Our target is the large ribosomal subunit protein bL17, from an unclassified member of the Elusimicrobiota: MIKNRGSRKLSVTSAHRRSLLRNLATSLFLHEKITTTLAKAKEVSGFSERLITVAGRKDVNAKRAVAKEISNKEVMKKLFEVLVPRYEGRKGGFTRIYKLGTRKGDRASTAIIQLLA

Our starting design is a minibinder of 92 residues: DIPFALAAHEEFGDVIDMVVQVGNRQIIQLDADISVRELRDMLRKLRRFLRRNRDRDIKVIIPLAPDADPEVERIVREFARRNGQVTAKILQ

This is the structural model for those sequences.
Amino acid sequence: MIKNRGSRKLSVTSAHRRSLLRNLATSLFLHEKITTTLAKAKEVSGFSERLITVAGRKDVNAKRAVAKEISNKEVMKKLFEVLVPRYEGRKGGFTRIYKLGTRKGDRASTAIIQLLA
Amino acid sequence: DIPFALAAHEEFGDVIDMVVQVGNRQIIQLDADISVRELRDMLRKLRRFLRRNRDRDIKVIIPLAPDADPEVERIVREFARRNGQVTAKILQ
Repeated sequence: MIKNRGSRKLSVTSAHRRSLLRNLATSLFLHEKITTTLAKAKEVSGFSERLITVAGRKDVNAKRAVAKEISNKEVMKKLFEVLVPRYEGRKGGFTRIYKLGTRKGDRASTAIIQLLA
Repeated sequence: DIPFALAAHEEFGDVIDMVVQVGNRQIIQLDADISVRELRDMLRKLRRFLRRNRDRDIKVIIPLAPDADPEVERIVREFARRNGQVTAKILQ
């Protein structure tokens, strides 16, 4: 694979990007509020909300599917025992993104992403 | 701490994955999927940033992909060994 090496570009490989999303989602579930770039917040919002939806099925297949993405056992337990019950009956919208300050030029905006209480 | 999170993002830009506060501890995660030259520049900035913020409880995590460049992994692990606030972490 050939990377486009602009001045500050990060890897665009599918494997690395997936590992990043898994790590960010794990941290979001564990801490419920993280600060990141706006672009990463948007990506992890979709990814994490989909994981909550899948976990909502509560069966063995749901556990297996989520386990492919979340390896942290504490977070797996929290997802099924705390987060899924918290959002029972809700169809999506489990996260909120708040933009922090404006950065100009080629720098990414900073954002908070947090789980709904 | 929003001012701290903004300062970290200003220092590290797109290399920053996230900042999270846990109690009085600030946790910064930095992406090391960059060139060796860019990595060395990032680590030099990190050393300076940590010295500038020595009054804060800061932990830095530098995740490494399982297929990371061996030279990048070596540099990160050596830096973490010499800087107790820094931990290398293998991503799944």

Every structure and outcome I describe is a model's prediction, not an experimental measurement.

Let's look at the site. One side is helical, with target H16, S19, L20, N23, L24, S27 and H31, and with target K40 on another helix. The other side is made of strands, carrying target K33 through T37, along with L100, T110 and I112.

The binder's first strand pairs with the target through a backbone hydrogen bond from binder V19 to target T35. Its first helix lies over the target's strands, while its second strand and loops reach the helical side. We compare each trial with the best design so far, which I'll call the baseline.

We begin in a binder loop. If D33->E is applied, binding is predicted to go down. Binder D33 forms a salt bridge with target K3 and rests against target H16, whereas the glutamate variant cannot be placed reliably on the target. The charge is unchanged, so the extra methylene may be a poor fit here. We keep the starting design.

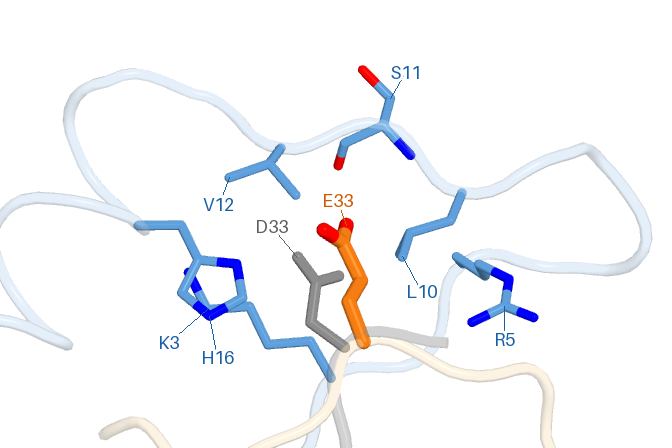
Binder D33->E near target K3, V12 and H16, with the old side chain in gray, the new one in orange and target residues in blue. These views use one predicted model apiece and draw its polar contacts as dashes; the text counts only contacts that most of the models share.

The second trial pairs V20->M, in the binder's first strand, with L91->M, near its C terminus. The predicted consequence is greatly weakened binding. In the baseline, V20 sits against target H31 and I34, and binder L91 against target S19 and N23. With the methionines, no dependable arrangement emerges. Long, flexible side chains may fit less snugly than branched ones, though we can't say which substitution is responsible. Neither is kept.

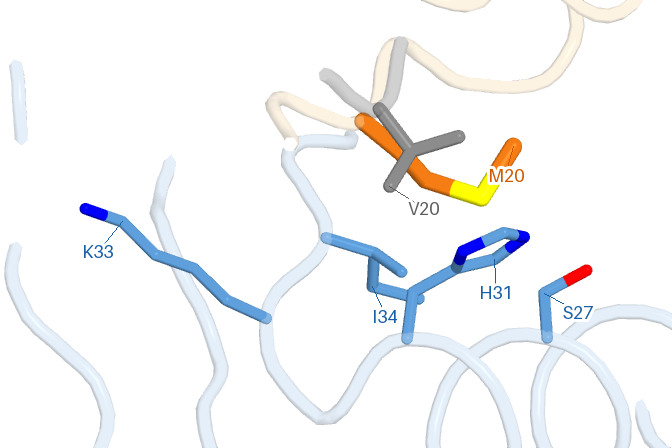
Binder V20->M with target S27, H31, K33 and I34.

Now take M18->T, in that same strand. What it does to modelled binding is weaken it. The methionine touches target L24 and S27 on the helix and target I34 on the strand, spanning both sides of the site. The variant's placement is uncertain, but threonine is shorter and more polar, and probably cannot fill that largely nonpolar space. Methionine stays.

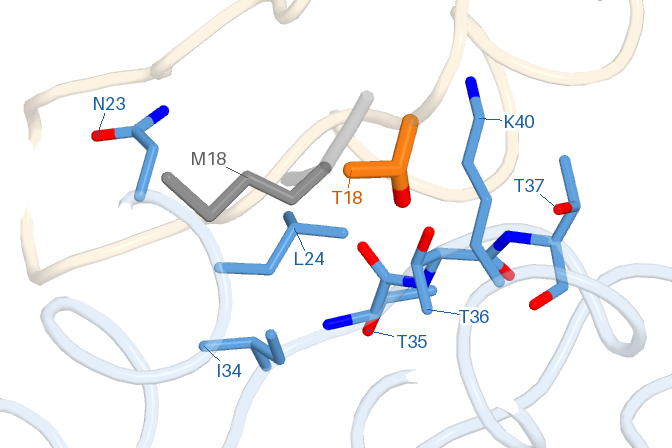
Binder M18->T, laid onto the earlier design's pose, among target N23, L24, I34 and T35.

Combining Q21->F in the first strand with V76->A in the third helix yields a binder expected to grip the target less firmly than the baseline. Neither position has a lasting target contact before or after, although binder D14 loses its backbone hydrogen bond to target K40. Direct contacts don't explain this result, and the cause may lie within the binder's own fold. We drop both.

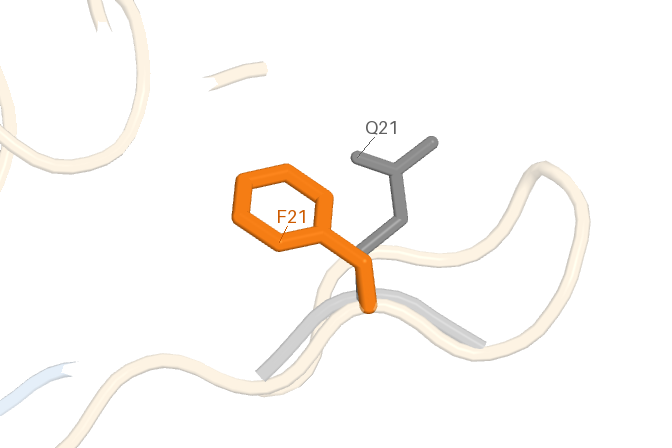
Binder Q21->F, with no target residue near enough to be drawn.

Next come D14->V, in a binder loop, and D17->V, in the first strand. If I had to sum up the prediction for this pair, it'd be far worse. Binder D14 has that backbone bond to target K40. Binder D17 lies against target L20, makes a backbone hydrogen bond to target T36 and forms a salt bridge with target K40. The double variant has no trustworthy docked position. Valine cannot pair with a lysine's charge, so I suspect the salt bridge matters, but the trial doesn't separate the two positions. Both aspartates remain.

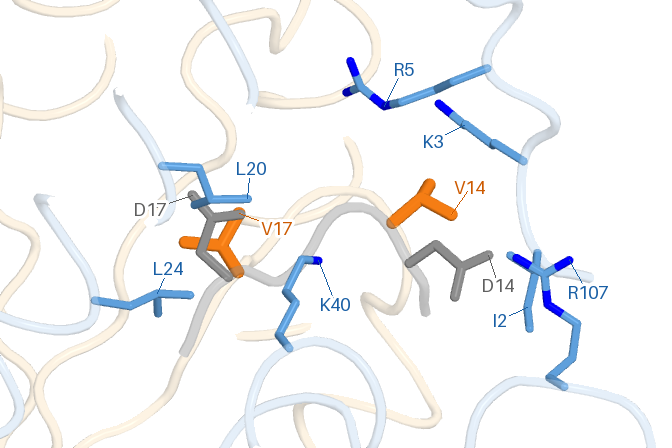
Binder D14->V and D17->V with target residues including L20, L24, K40 and R107.

If S35->W is applied in a binder loop, computed binding goes down. Neither the serine nor the tryptophan engages the target consistently. Elsewhere, binder D14 loses its bond to target K40, and binder L91 parts from target N23. Perhaps the bulky ring disturbs how the binder sits while offering nothing in return. Our baseline is still the starting design.

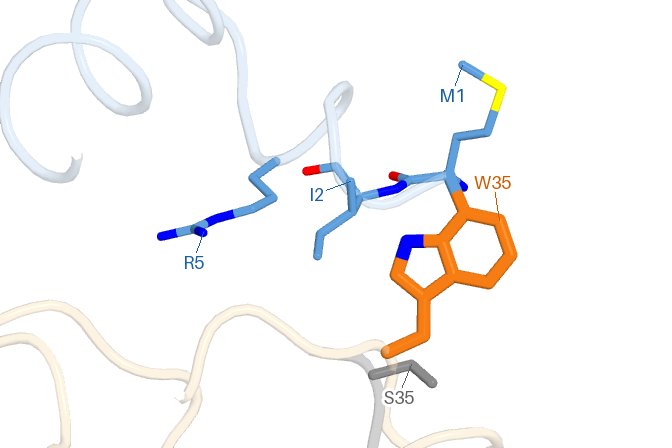
Binder S35->W beside target M1, I2 and R5.

Let's move to the binder's first helix, for H9->F. The predicted consequence is strengthened binding. Histidine lies over target T36, T37 and T110, and phenylalanine, with the binder somewhat repositioned, covers target T35, T36 and T110. Each threonine carries a methyl group as well as a hydroxyl, so this patch plausibly suits a nonpolar ring. The gain comes even though binder D14, D33 and L91 lose contacts with target K40, H16 and N23, respectively. F9 joins the baseline.

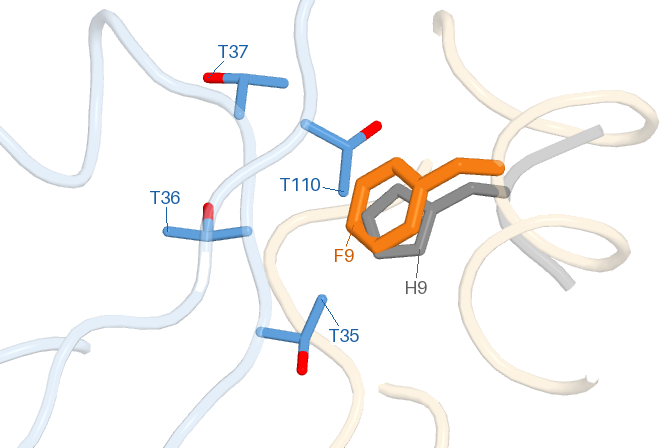
Binder H9->F against target T35, T36, T37 and T110.

What A65->S, in another binder loop, does to predicted binding is strengthen it. In the current baseline the alanine touches target M1 and K3. Serine keeps no regular contact with the target, but the binder shifts and its D33 returns to target H16. A small polar residue may let the loop face water and the interface settle, though the contacts alone don't establish that. We carry S65 forward with F9.

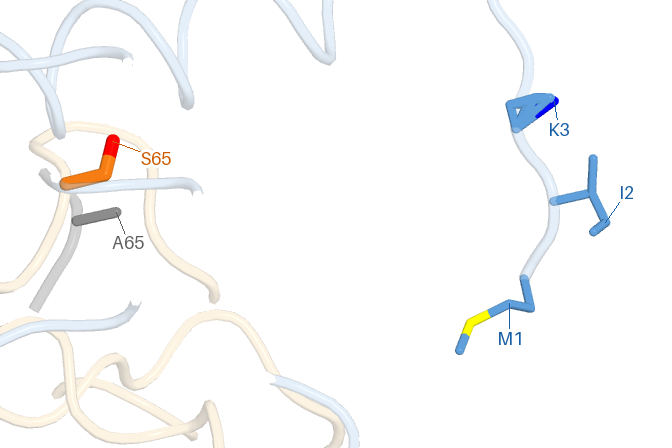
Binder A65->S near target M1, I2 and K3.

Back in the first helix, F9->D yields a binder predicted to hold the target far less firmly. The baseline's ring covers target T35, T36, T37 and T110, and aspartate holds on to none of them. The binder moves, separating its I2, A5 and L6 from target I112, T35 and L100, respectively. Its following loop finds target R103 and D106, which doesn't compensate. Burying a charge on the threonine patch is presumably too costly. F9 stays.

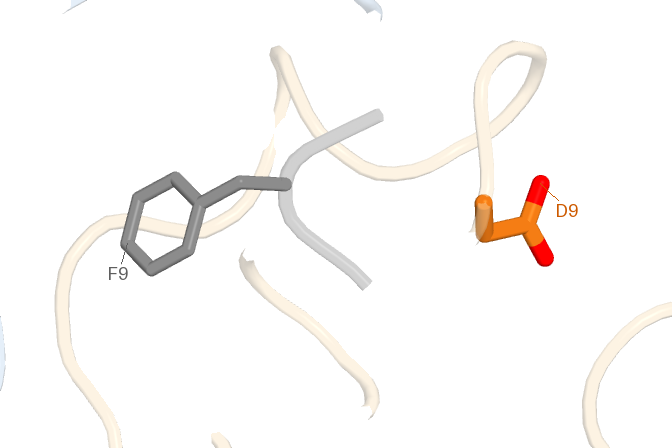
Binder F9->D, with the old binder laid onto the new pose and no target residue close enough to draw.

Now we have E10->D in the first helix together with V19->A in the first strand. Summed up briefly, the computed outcome is much worse. Binder position 10 trades target K104 for target R103, and the alanine preserves the backbone bond to target T35. The binder shifts, however, and its L6, I16 and V22 lose contacts with target T110, K40 and H31, respectively. Alanine favors strands less than valine does, and aspartate favors helices less than glutamate, so either could be to blame. We keep neither.

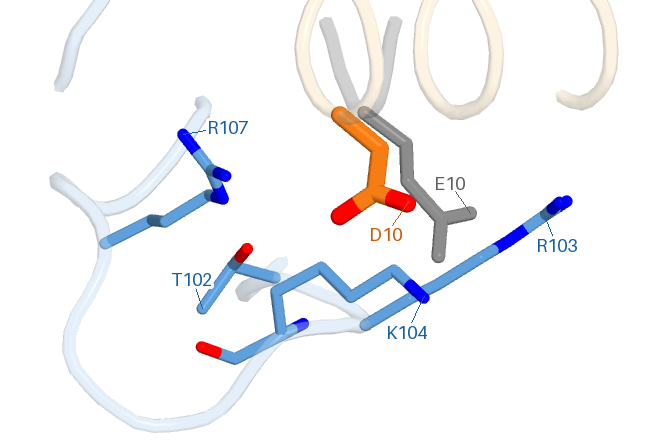
Binder E10->D with target T102, R103, K104 and R107.

If Q29->E, in the second strand, and D33->N, in the nearby loop, are applied together, binding is expected to go up. Both binder positions keep their partners: 29 hydrogen bonds to target N23, and 33 rests against target H16. What's new is that target N23 also touches binder M18 and hydrogen bonds with binder K89. Glutamate might help position that lysine, but this trial alone can't assign the credit. Both substitutions enter the baseline.

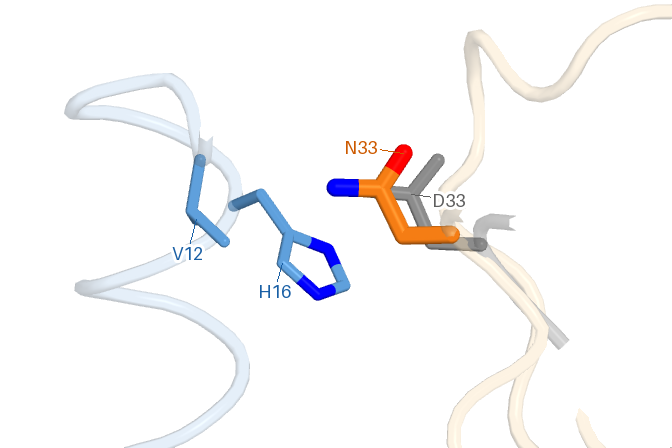
Binder D33->N next to target V12 and H16.

The next trial, N33->D, restores the binder's aspartate while leaving E29 in place. The modelled consequence is roughly preserved binding. Either residue leans on target H16, and binder Q92 picks up a contact with target S71. Since the charge at position 33 seems to matter little here, Q29->E probably supplied the previous gain. The baseline retains N33.

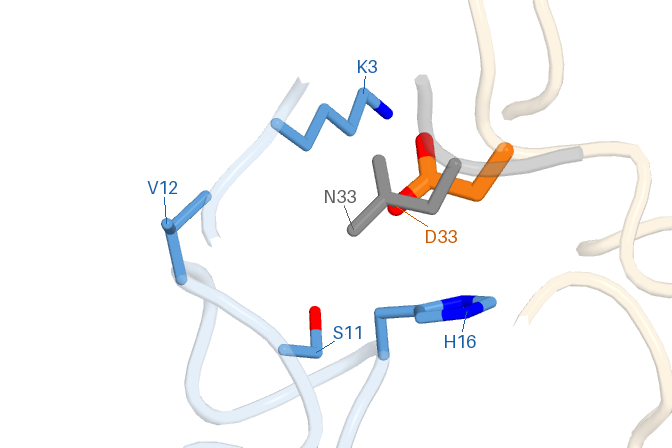
Binder N33->D with target K3, S11, V12 and H16.

F9->D now comes up on this newer baseline. What it does to predicted binding is weaken it severely. Phenylalanine covers target T35, T36 and T110, while aspartate only grazes target K104. Again the binder's loop moves toward target R103 and D106. Binder I2 leaves target L100 and I112, and binder A5 leaves target T35. Seeing this in two backgrounds suggests that position 9 helps seat the whole helix, and we keep the phenylalanine.

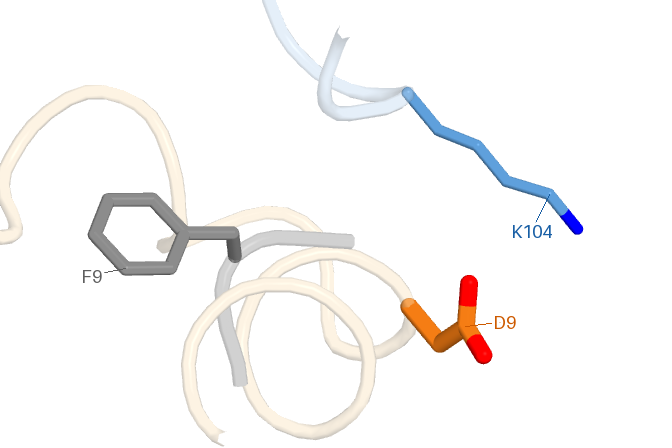
Binder F9->D and target K104, with the old binder laid onto the new pose.

At the start of that helix, I2->E yields a binder expected to grip about as firmly as the baseline. Isoleucine contacts target L100 and I112. Glutamate keeps both contacts and adds a salt bridge to target K33. The new charge pair may simply offset the loss of a greasier side chain beside two nonpolar residues. We stay with isoleucine.

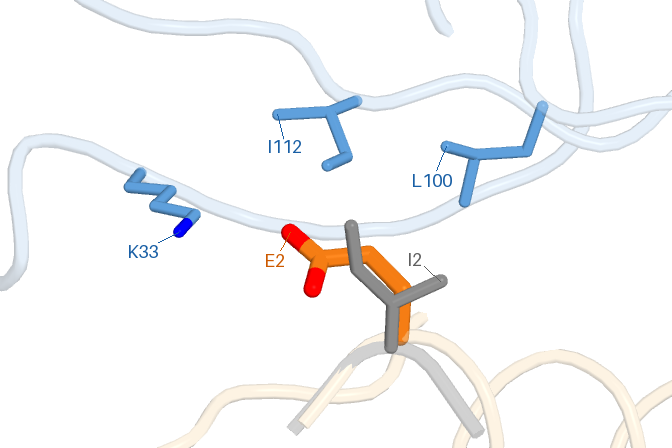
Binder I2->E with target K33, L100 and I112.

Further along the helix is E10->L, and if I had to put its predicted effect in a word, it'd be neutral. Glutamate only brushes target R107, and leucine finds no lasting partner. In this baseline the position appears peripheral, with little to gain from a nonpolar side chain. Binder E10 remains.

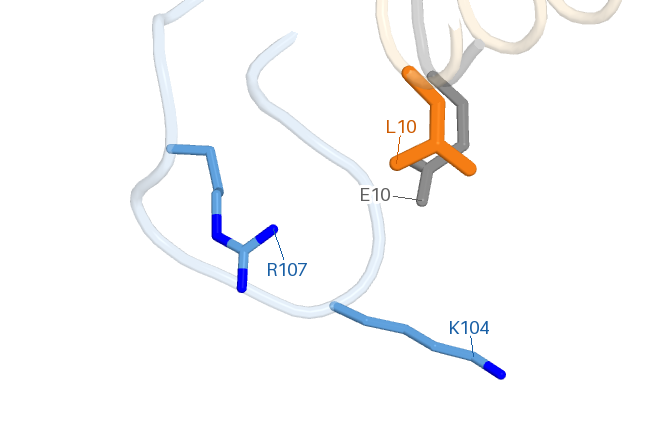
Binder E10->L near target K104 and R107.

If V22->F is applied in the binder's first strand, computed binding stays about flat. Valine and phenylalanine both lie against target H31. The larger ring reaches no additional partner, which suggests there is room for it but little benefit. The baseline is unchanged.

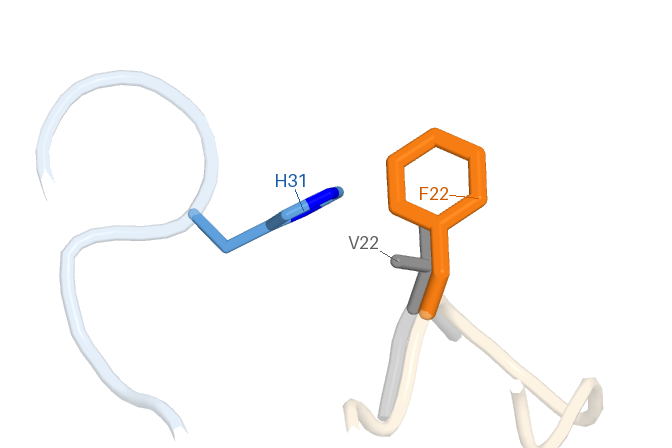
Binder V22->F beside target H31.

That leaves us with the best design overall, which carries H9->F, Q29->E, D33->N and A65->S. It is predicted to bind far better than the start, and its interface is modelled with confidence.

Here is its sequence: DIPFALAAFEEFGDVIDMVVQVGNRQIIELDANISVRELRDMLRKLRRFLRRNRDRDIKVIIPLSPDADPEVERIVREFARRNGQVTAKILQ

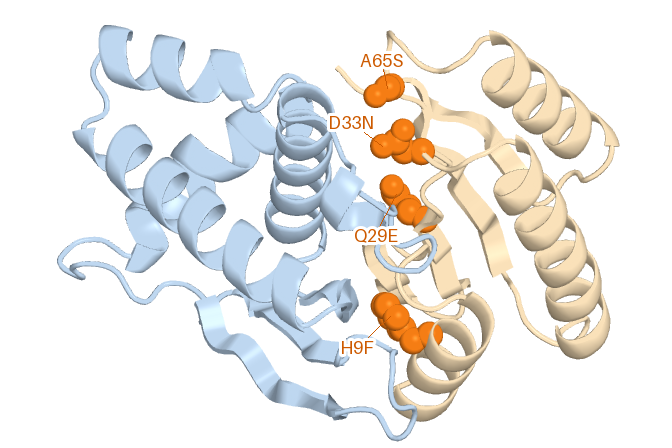
The whole final complex, with the target in pale blue, the binder in pale orange and the side chains that differ from the start as orange spheres.

So what does this target want from a binder? The predictions favor a strand that pairs with the backbone of target T35 through binder V19. Around it, they favor an acidic binder D17 facing target K40, a long nonpolar binder M18 reaching target L24 and I34, and a compact binder V20 against target H31 and I34. Of those binder positions, only 18 is tested on its own.

They also favor a helix that sets a nonpolar ring, binder F9, on the target's threonines, with binder I2 and L6 covering the area around target L100. On the helical side, they favor binder E29 hydrogen bonding to target N23 alongside binder K89, and either asparagine or aspartate at binder position 33 against target H16. Serine is preferred to alanine at binder position 65, for reasons that are less clear. Binder I2->E, E10->L and V22->F are tolerated without a predicted gain.

The clearest thing to avoid is aspartate at binder position 9. The predictions also disfavor threonine at binder position 18, glutamate at 33 and tryptophan at 35. The other warnings apply to pairs: D14->V with D17->V, V20->M with L91->M, and E10->D with V19->A each carry a large predicted cost, and Q21->F with V76->A a smaller but clear one.